The target was a DUF1579 domain-containing protein from a bacterium, and the binder a nanobody of 118 residues. The site posed a mixed chemical problem. Its strands offered greasy side chains, aromatic ones among them, but lysines, arginines and aspartates sat in and around that patch. A binder had to cover the nonpolar surface and still answer charges of both signs. The starting design put most of its contacts in CDR3, with CDR1 and CDR2 reaching the charged loops. Every structure and every outcome below was calculated; nothing was measured at the bench. Residues are counted straight along each chain, not by an antibody scheme.

Target sequence: MNEHRRVKPEVGSRDFDFEFGEWEVQHRTKRADGTWLEFSGTSVTRPTMDGMGNVEENRFHKPGGVTRGLALRTYDAKADLWAIWWVDGRDPHAALDPPVKGRFVEGVGTFYADNIVDGKTIRTRYIWSKITARTARWEQALSMDAGATWDTNWIMEFRRQ
Starting binder, the first parent: QVQLVEYGGGSVQAGGYLRLSCVASGSISLFRLMGWYRQAPGKERELVASISLDGSTKYADSVKGRFTISRDNAKNTVYLQMNSLKPEDTAVYYCAATPRFNGANDYWGQGTQVTVSS

In silico complex, binder last:
């Protein structure tokens, strides 16, 4: 293989460029009884760290008022890997959970993290999919059995304003 | 799925006390934040007290020094000890929780009435 073929044709640092700007978001989240709650919100994402990261601010328009959440994303070019942290605006000084980590393959982003709760591992999965210039989908699922089965508990459907 | 049920509401004379319990049907270690809200007729719902996963607490100014929030992880229960009750404390009290692994969701109990007569 010659030297030109050994250079990767693109760096994953632009994988989240599609999300930059302002979005209307339709949320579905699973209630305690297993039924789904739907509500609307907005999302604004801007680049940081000269494009090696981004920050997304969500506003959730729920009965009872607006709440907020913040996602911070950073790219590690050596690992070809993103990390994503979540800050819940309802408890803004809480210690951050470990980030989900992952990458995009053929337009689908998949990210994982493990957390220990009461001696048991809970695995979190994010999936970004169905990405166009004007739309995107994100979903979260949890696994209690090391990824053998998954329970989707939150879906976001983005539409560009 | 985790449900929240409130216990311990009732009627009491001013100066009295009540203890509310919020029992979860699952582990309260799965919640980032748990707390108590109250709503009097014709008023907006307001935070009374909250307790974070790390044990940090917050109180509304109107209840500081009179109310104490605590939790017992083994019993999956959060308590509100309400001392020196005033007629102004009359409201429906709701337990609420914020799940760790679903930052867009809230869980709410059905509420329990507290009535303080003068």

## Round 1: D54E/N102G/A104P

The outcome of D54E/N102G/A104P was a predicted gain in binding to the target, and all three changes were carried forward. In CDR3, the parent's Asn102 had hydrogen-bonded to target Thr29 and the backbone of Asn153 and had rested on Trp154; Gly102 made only slight contact with Gln140 and Asn153. Pro104 kept Ala104's contacts with Phe39, Phe60 and Trp154 and added Thr29. In CDR2, Glu54 came close to Asp91, a like charge. Proline's larger nonpolar surface probably suited the aromatic patch, though the three changes were never separated.

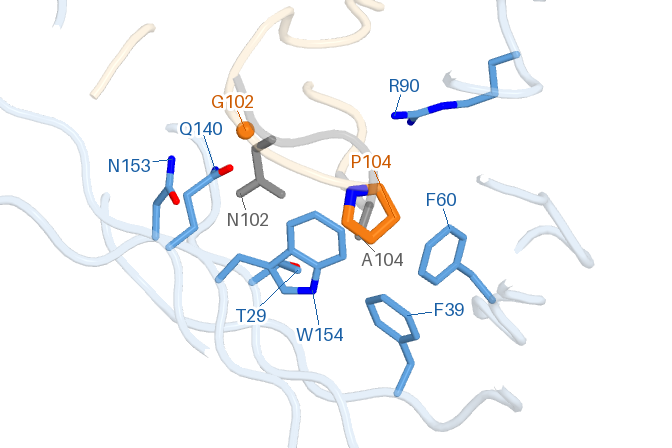
Close-up of N102G and A104P, old side chains in gray and new ones in orange, with target residues including Phe39, Phe60 and Trp154 in blue. Each close-up shows one of several predicted models, with close polar atoms joined by dashes; the text follows the consensus of the predictions, so the two can differ.

## Round 2: R100Y/Y107F

It was R100Y/Y107F, both in CDR3, whose consequences were computed next: binding was predicted to worsen, and the parent stayed. Arg100 had formed a salt bridge with target Asp97; Tyr100 lay against Val117 instead. Phe107 still touched Ala32, as Tyr107 had, and also met Arg31. The likeliest cost was the lost charge pairing, since tyrosine cannot replace arginine's positive charge.

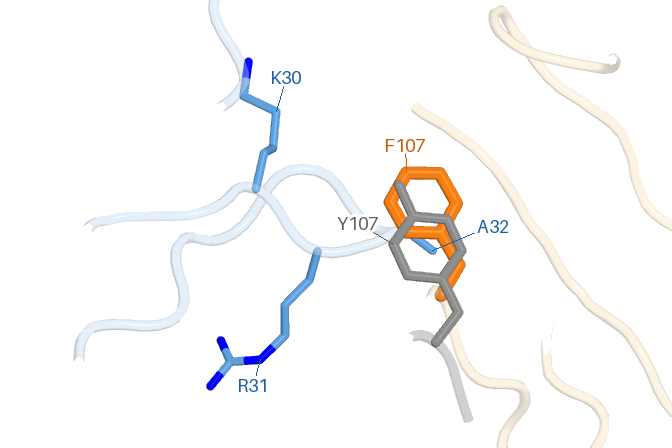
Close-up of Y107F beside target residues Lys30, Arg31 and Ala32.

## Round 3: R32A/F101K

With R32A/F101K in place, the binder was predicted to fall far short of the parent, which was kept. In CDR1, Arg32 had paired with target Asp97, while Ala32 only grazed Asp91. In CDR3, Phe101 had covered Asn115, Val117, Ile122 and Leu142. Lys101 kept the backbone hydrogen bonds to Gln140 and Asn153 and gained a salt bridge with Asp97, but of those four residues it touched only Leu142. A charged side chain was probably a poor substitute on so greasy a surface.

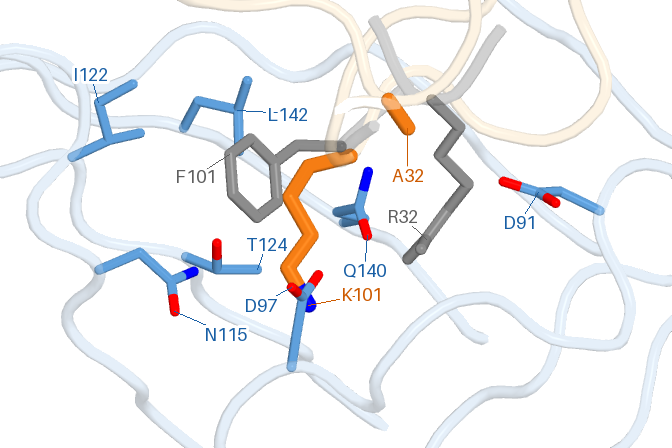
Close-up of R32A and F101K, with target residues including Asp91, Asp97, Ile122 and Leu142.

## Round 4: S29F/T98G/Y107F

The outcome of S29F/T98G/Y107F was no real change in predicted binding, so the parent stayed. In CDR1, Ser29 had hydrogen-bonded to target Asp118; Phe29 lay on Ile122 and Met144. In CDR3, Gly98 gave up Thr98's contact with Arg90, and Phe107 touched Arg31 as well as Ala32. New nonpolar contact from Phe29 may have offset the lost polar ones.

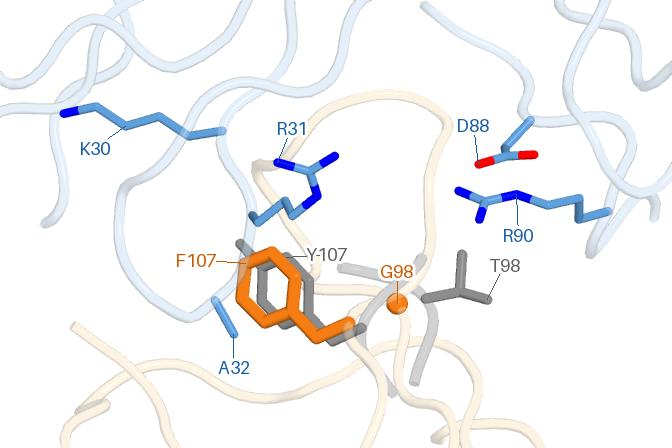
Close-up of T98G and Y107F, with target residues including Arg31, Ala32 and Arg90.

## Round 5: L33Y/P104L

It was L33Y/P104L, one change in CDR1 and one in CDR3, that came next: binding was predicted to worsen, and neither change was kept. Tyr33 still touched target Asp91 and added a hydrogen bond to it. Leu104 covered the same Thr29, Phe39, Phe60 and Trp154 as Pro104, but its backbone hydrogen-bonded only to Lys62, no longer to Arg90 as well. Thr98 also lost its contact with Arg90. Those losses may have mattered, but the contacts gave no clear explanation.

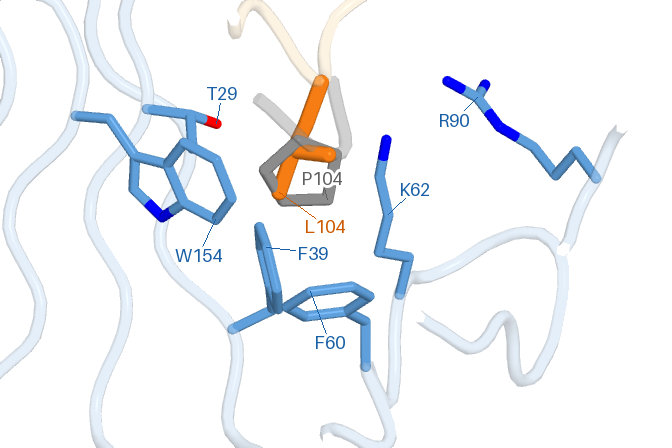
Close-up of P104L, with target residues including Phe39, Phe60, Lys62 and Trp154.

## Round 6: L30A/R100W/Y107N

With L30A/R100W/Y107N in place, the binder was predicted to do far worse than the parent, which stayed. In CDR1, Leu30 had rested on target Val117; the smaller Ala30 hardly reached it. In CDR3, Trp100 lay on Val117 and dropped Arg100's salt bridge with Asp97, while Asn107 kept only the contact with Ala32. As in round 2, an uncharged aromatic could not answer Asp97, which was probably part of the cost.

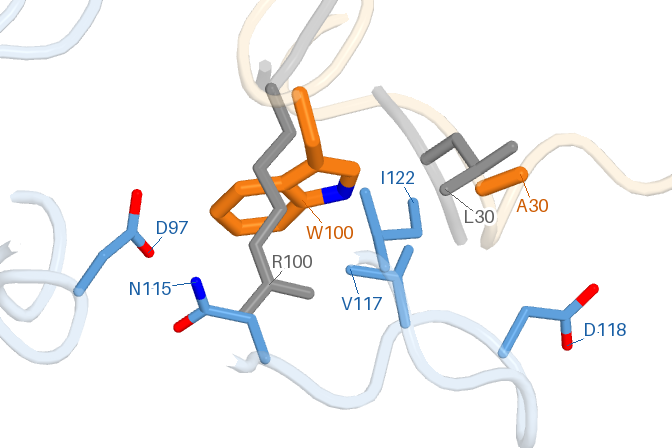
Close-up of L30A and R100W, with target residues including Asp97, Val117 and Ile122.

## Round 7: G103P/N105I

The outcome of G103P/N105I was a predicted gain in binding to the target, and both CDR3 changes joined the parent. Gly103 had offered only a backbone hydrogen bond to target Arg90; Pro103 rested on Thr29, Asn153 and Trp154. Asn105 had touched Thr29 and hydrogen-bonded to the backbone of Lys30. Ile105 gave up that bond, kept Thr29 and spread onto Arg31 and Phe39. More nonpolar surface against Trp154 and Phe39 was the probable benefit, shared between the two changes.

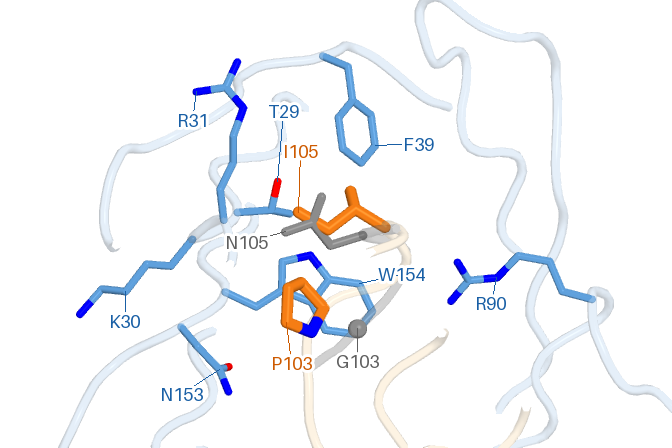
Close-up of G103P and N105I, with target residues including Thr29, Phe39, Asn153 and Trp154.

## Round 8: S27I/L30F/G102Y

It was S27I/L30F/G102Y that followed: binding was predicted to worsen, and the parent stayed. The whole modelled pose moved. In CDR1, Ile27 touched target Met144 in place of Ser27's hydrogen bond to Asp118, and Phe30 only skimmed Val117, where Leu30 had also covered Ile122. In CDR3, Gly102 had made slight contacts; Tyr102 reached Trp86 and Tyr126. The bulk of Tyr102 probably did not fit the old arrangement, though the shift cannot be pinned on it alone.

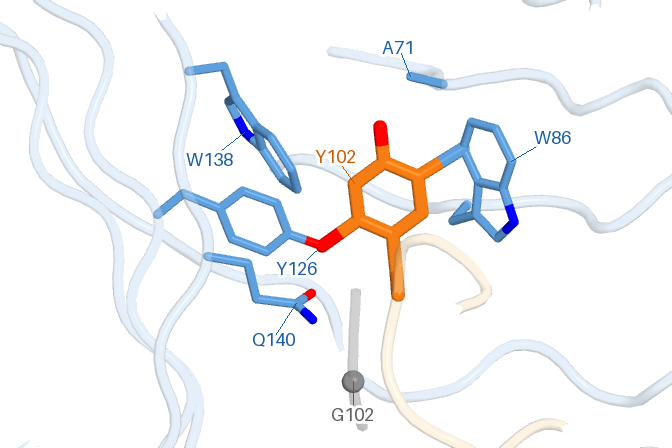
Close-up of G102Y, the old binder laid onto the new pose, with target residues including Trp86, Tyr126 and Gln140.

## Round 9: L30G/L33I

With L30G/L33I in place, both in CDR1, the binder was predicted to outperform the parent and replaced it. Gly30 gave up Leu30's contact with target Ile122 and nearly all of that with Val117. Ile33 held Asp91 as Leu33 had. Nearby, Arg32 now formed a salt bridge with Asp91, and Glu54 hydrogen-bonded to the backbone of Ala95. Those polar contacts may have outweighed the lost nonpolar ones.

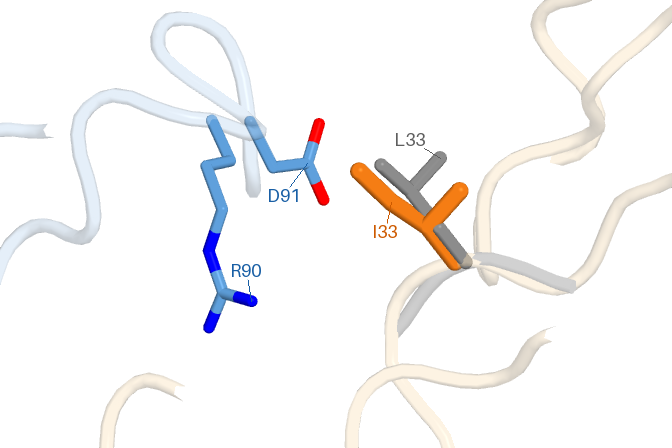
Close-up of L33I beside target residues Arg90 and Asp91.

## Round 10: G30S/F101S/Y107F

The outcome of G30S/F101S/Y107F was a large predicted loss of binding to the target, and the parent stayed. Ser30, in CDR1, made no steady contact, little different from Gly30. In CDR3, Phe101 had covered target Asp97, Asn115 and Leu142; Ser101 kept only a backbone hydrogen bond to Gln140. Phe107 touched the same Arg31 and Ala32 as Tyr107. Serine is small and polar, so the emptied space at position 101 was the likeliest problem.

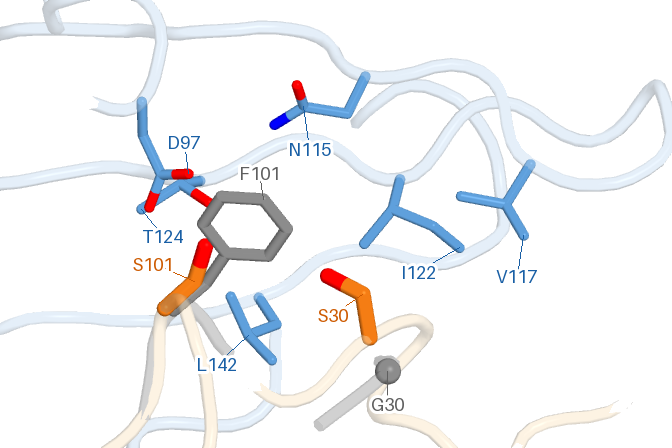
Close-up of G30S and F101S, with target residues including Asp97, Asn115, Val117 and Leu142.

## Round 11: I33W/S52V

It was I33W/S52V that was tried next: binding was predicted to worsen greatly, and the parent was retained. In CDR1, Ile33 had rested on target Asp91, but Trp33 only brushed it. In CDR2, Val52 gained contact with Asp91, where Ser52 had made little. Arg32 lost its salt bridge with Asp91. The bulk of tryptophan was probably hard to place here, although S52V was not tested apart.

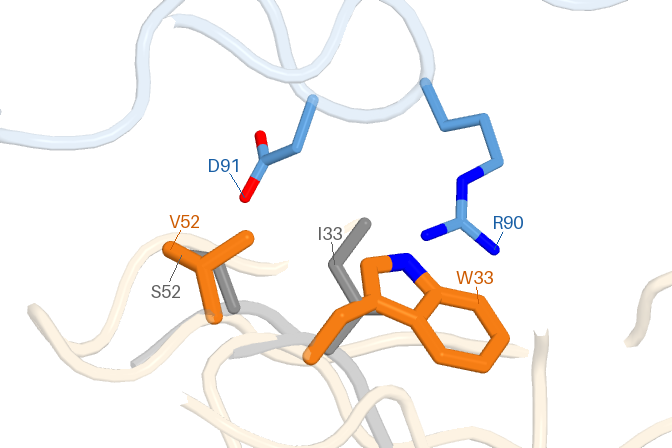
Close-up of I33W and S52V beside target residues Arg90 and Asp91.

## Round 12: R100L/I105Y

With R100L/I105Y in place, both in CDR3, the binder was predicted to do far worse than the parent, which stayed. Leu100 lay on target Val117 and gave up the salt bridge with Asp97. Tyr105 touched Leu37 but left Thr29, Arg31 and Phe39, all of which Ile105 had covered. Arg32's pairing with Asp91 went too. Removing positive charge near the aspartates was probably costly.

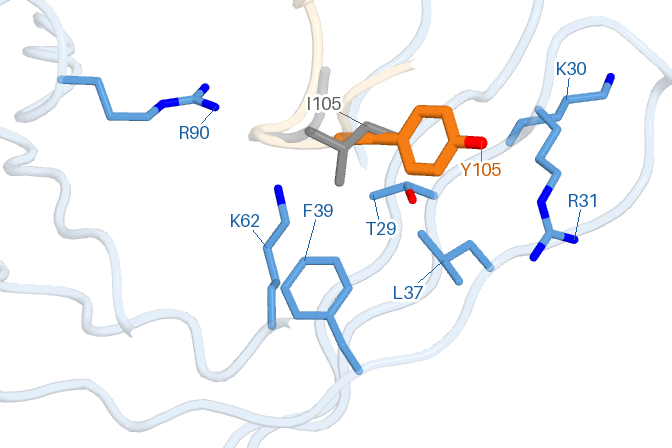
Close-up of I105Y, with target residues including Thr29, Arg31, Leu37 and Phe39.

## Round 13: S27P/Y107F

The outcome of S27P/Y107F was a large predicted loss of binding to the target, so the parent stayed. In CDR1, Ser27 had touched target Met144; Pro27 lay by Asp118. Phe107, in CDR3, kept Tyr107's contacts with Arg31 and Ala32. Elsewhere, Gln1 lost its hydrogen bond to the backbone of Asp33, and Val2 its contact with Ala32. These shifts seemed too modest to explain so large a drop.

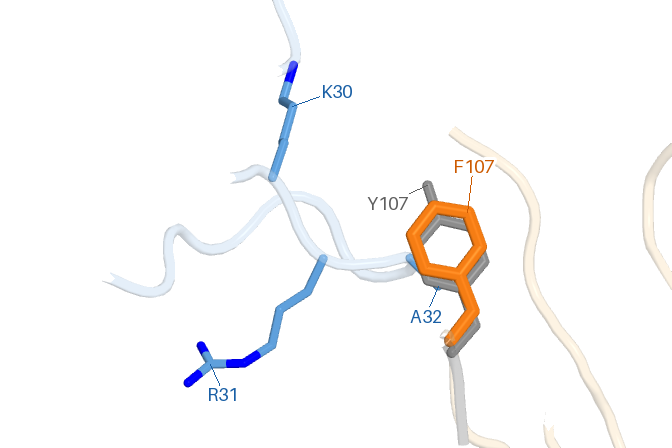
Close-up of Y107F in the later parent, beside target residues Lys30, Arg31 and Ala32.

## Round 14: T98P/I105Q

It was T98P/I105Q, both in CDR3, that was examined next: binding was predicted to worsen greatly, and the parent stayed. Pro98 only skimmed target Arg90, which Thr98 had touched more fully. Gln105 hydrogen-bonded to Thr29 and the backbone of Lys30, but lost Ile105's contacts with Arg31 and Phe39. A polar side chain probably paid poorly for leaving Phe39.

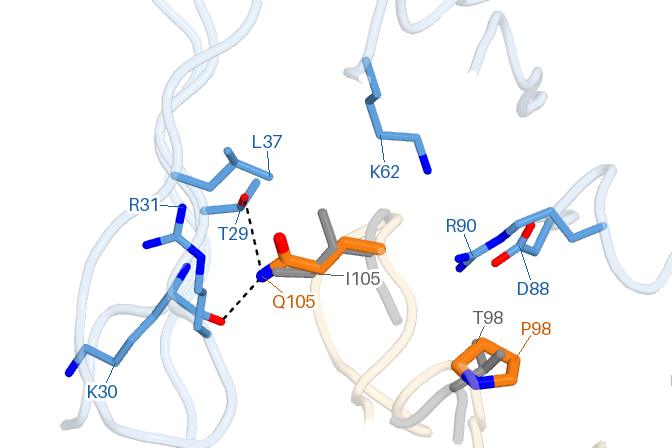
Close-up of T98P and I105Q, with target residues including Thr29, Lys30, Arg31 and Arg90.

## Round 15: R32H/Y107W

With R32H/Y107W in place, the binder was predicted to match the parent, which was kept. In CDR1, His32 hydrogen-bonded to target Asp97 in place of Arg32's salt bridge with Asp91. In CDR3, Trp107 kept Arg31 and Ala32 and added a hydrogen bond to the backbone of Lys30. The new polar contacts may have balanced the lost salt bridge.

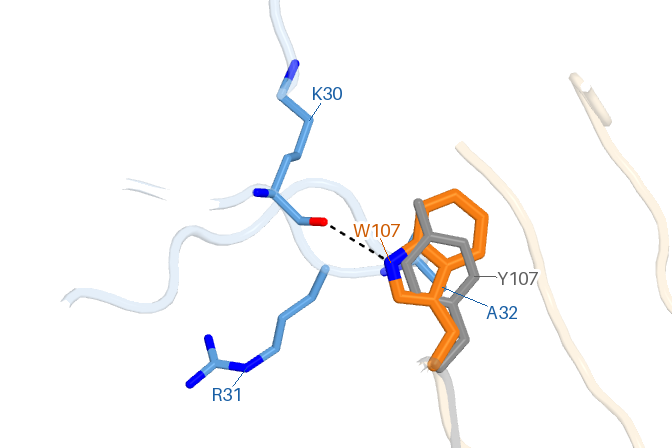
Close-up of Y107W beside target residues Lys30, Arg31 and Ala32.

## Round 16: F101K/D106F

The outcome of F101K/D106F, both in CDR3, was a predicted loss of binding to the target, and the parent stayed. Lys101 formed a salt bridge with target Asp97 and still touched Leu142, but left Asn115. Phe106 merely grazed Arg90, with which Asp106 had formed a salt bridge. Losing that opposite charge was a likely part of the cost.

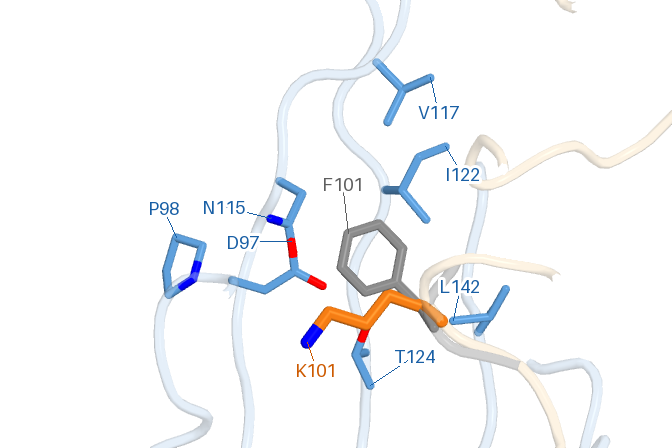
Close-up of F101K, with target residues including Asp97, Asn115, Val117 and Leu142.

## The final design

The best design overall was the parent set in round 9, carrying L30G, L33I, D54E, N102G, G103P, A104P and N105I. It was predicted to bind far better than the start, through a confidently modelled interface.

Final binder: QVQLVEYGGGSVQAGGYLRLSCVASGSISGFRIMGWYRQAPGKERELVASISLEGSTKYADSVKGRFTISRDNAKNTVYLQMNSLKPEDTAVYYCAATPRFGPPIDYWGQGTQVTVSS

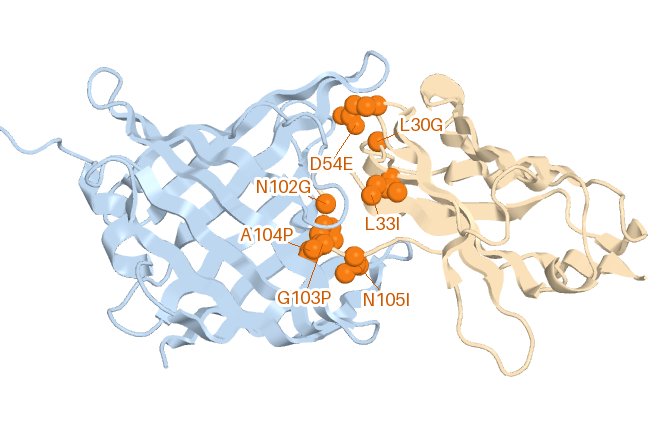
The whole final complex, target in pale blue and binder in pale orange, with the side chains that differ from the start as orange spheres.

## What this target asks for

The predictions favored a CDR3 that was greasy where it met the strands and charged at its edges. Position 101 favored a large aromatic: Phe101 covered Leu142 and Asn115, and lysine (twice) and serine each accompanied a loss. Positions 103 and 104 favored proline near Trp154, and position 105 favored isoleucine against Phe39 over tyrosine or glutamine. Position 102 favored glycine over a bulky tyrosine.

Charge mattered around that core. Arg100 faced Asp97, and tyrosine, tryptophan and leucine there all came with losses. Asp106 answered Arg90. Position 32 seemed to want a side chain able to engage the aspartates; histidine held level where alanine did not. Position 33 favored isoleucine over tyrosine or tryptophan. Position 107 tolerated phenylalanine in one combination and tryptophan in another, so its hydroxyl was not clearly needed.

The predictions advised against stripping arginines that face aspartates, putting polar or charged groups on the greasy strands, and adding bulk at positions 33 and 102. Almost every round mixed several changes, so these preferences are leads to test one at a time.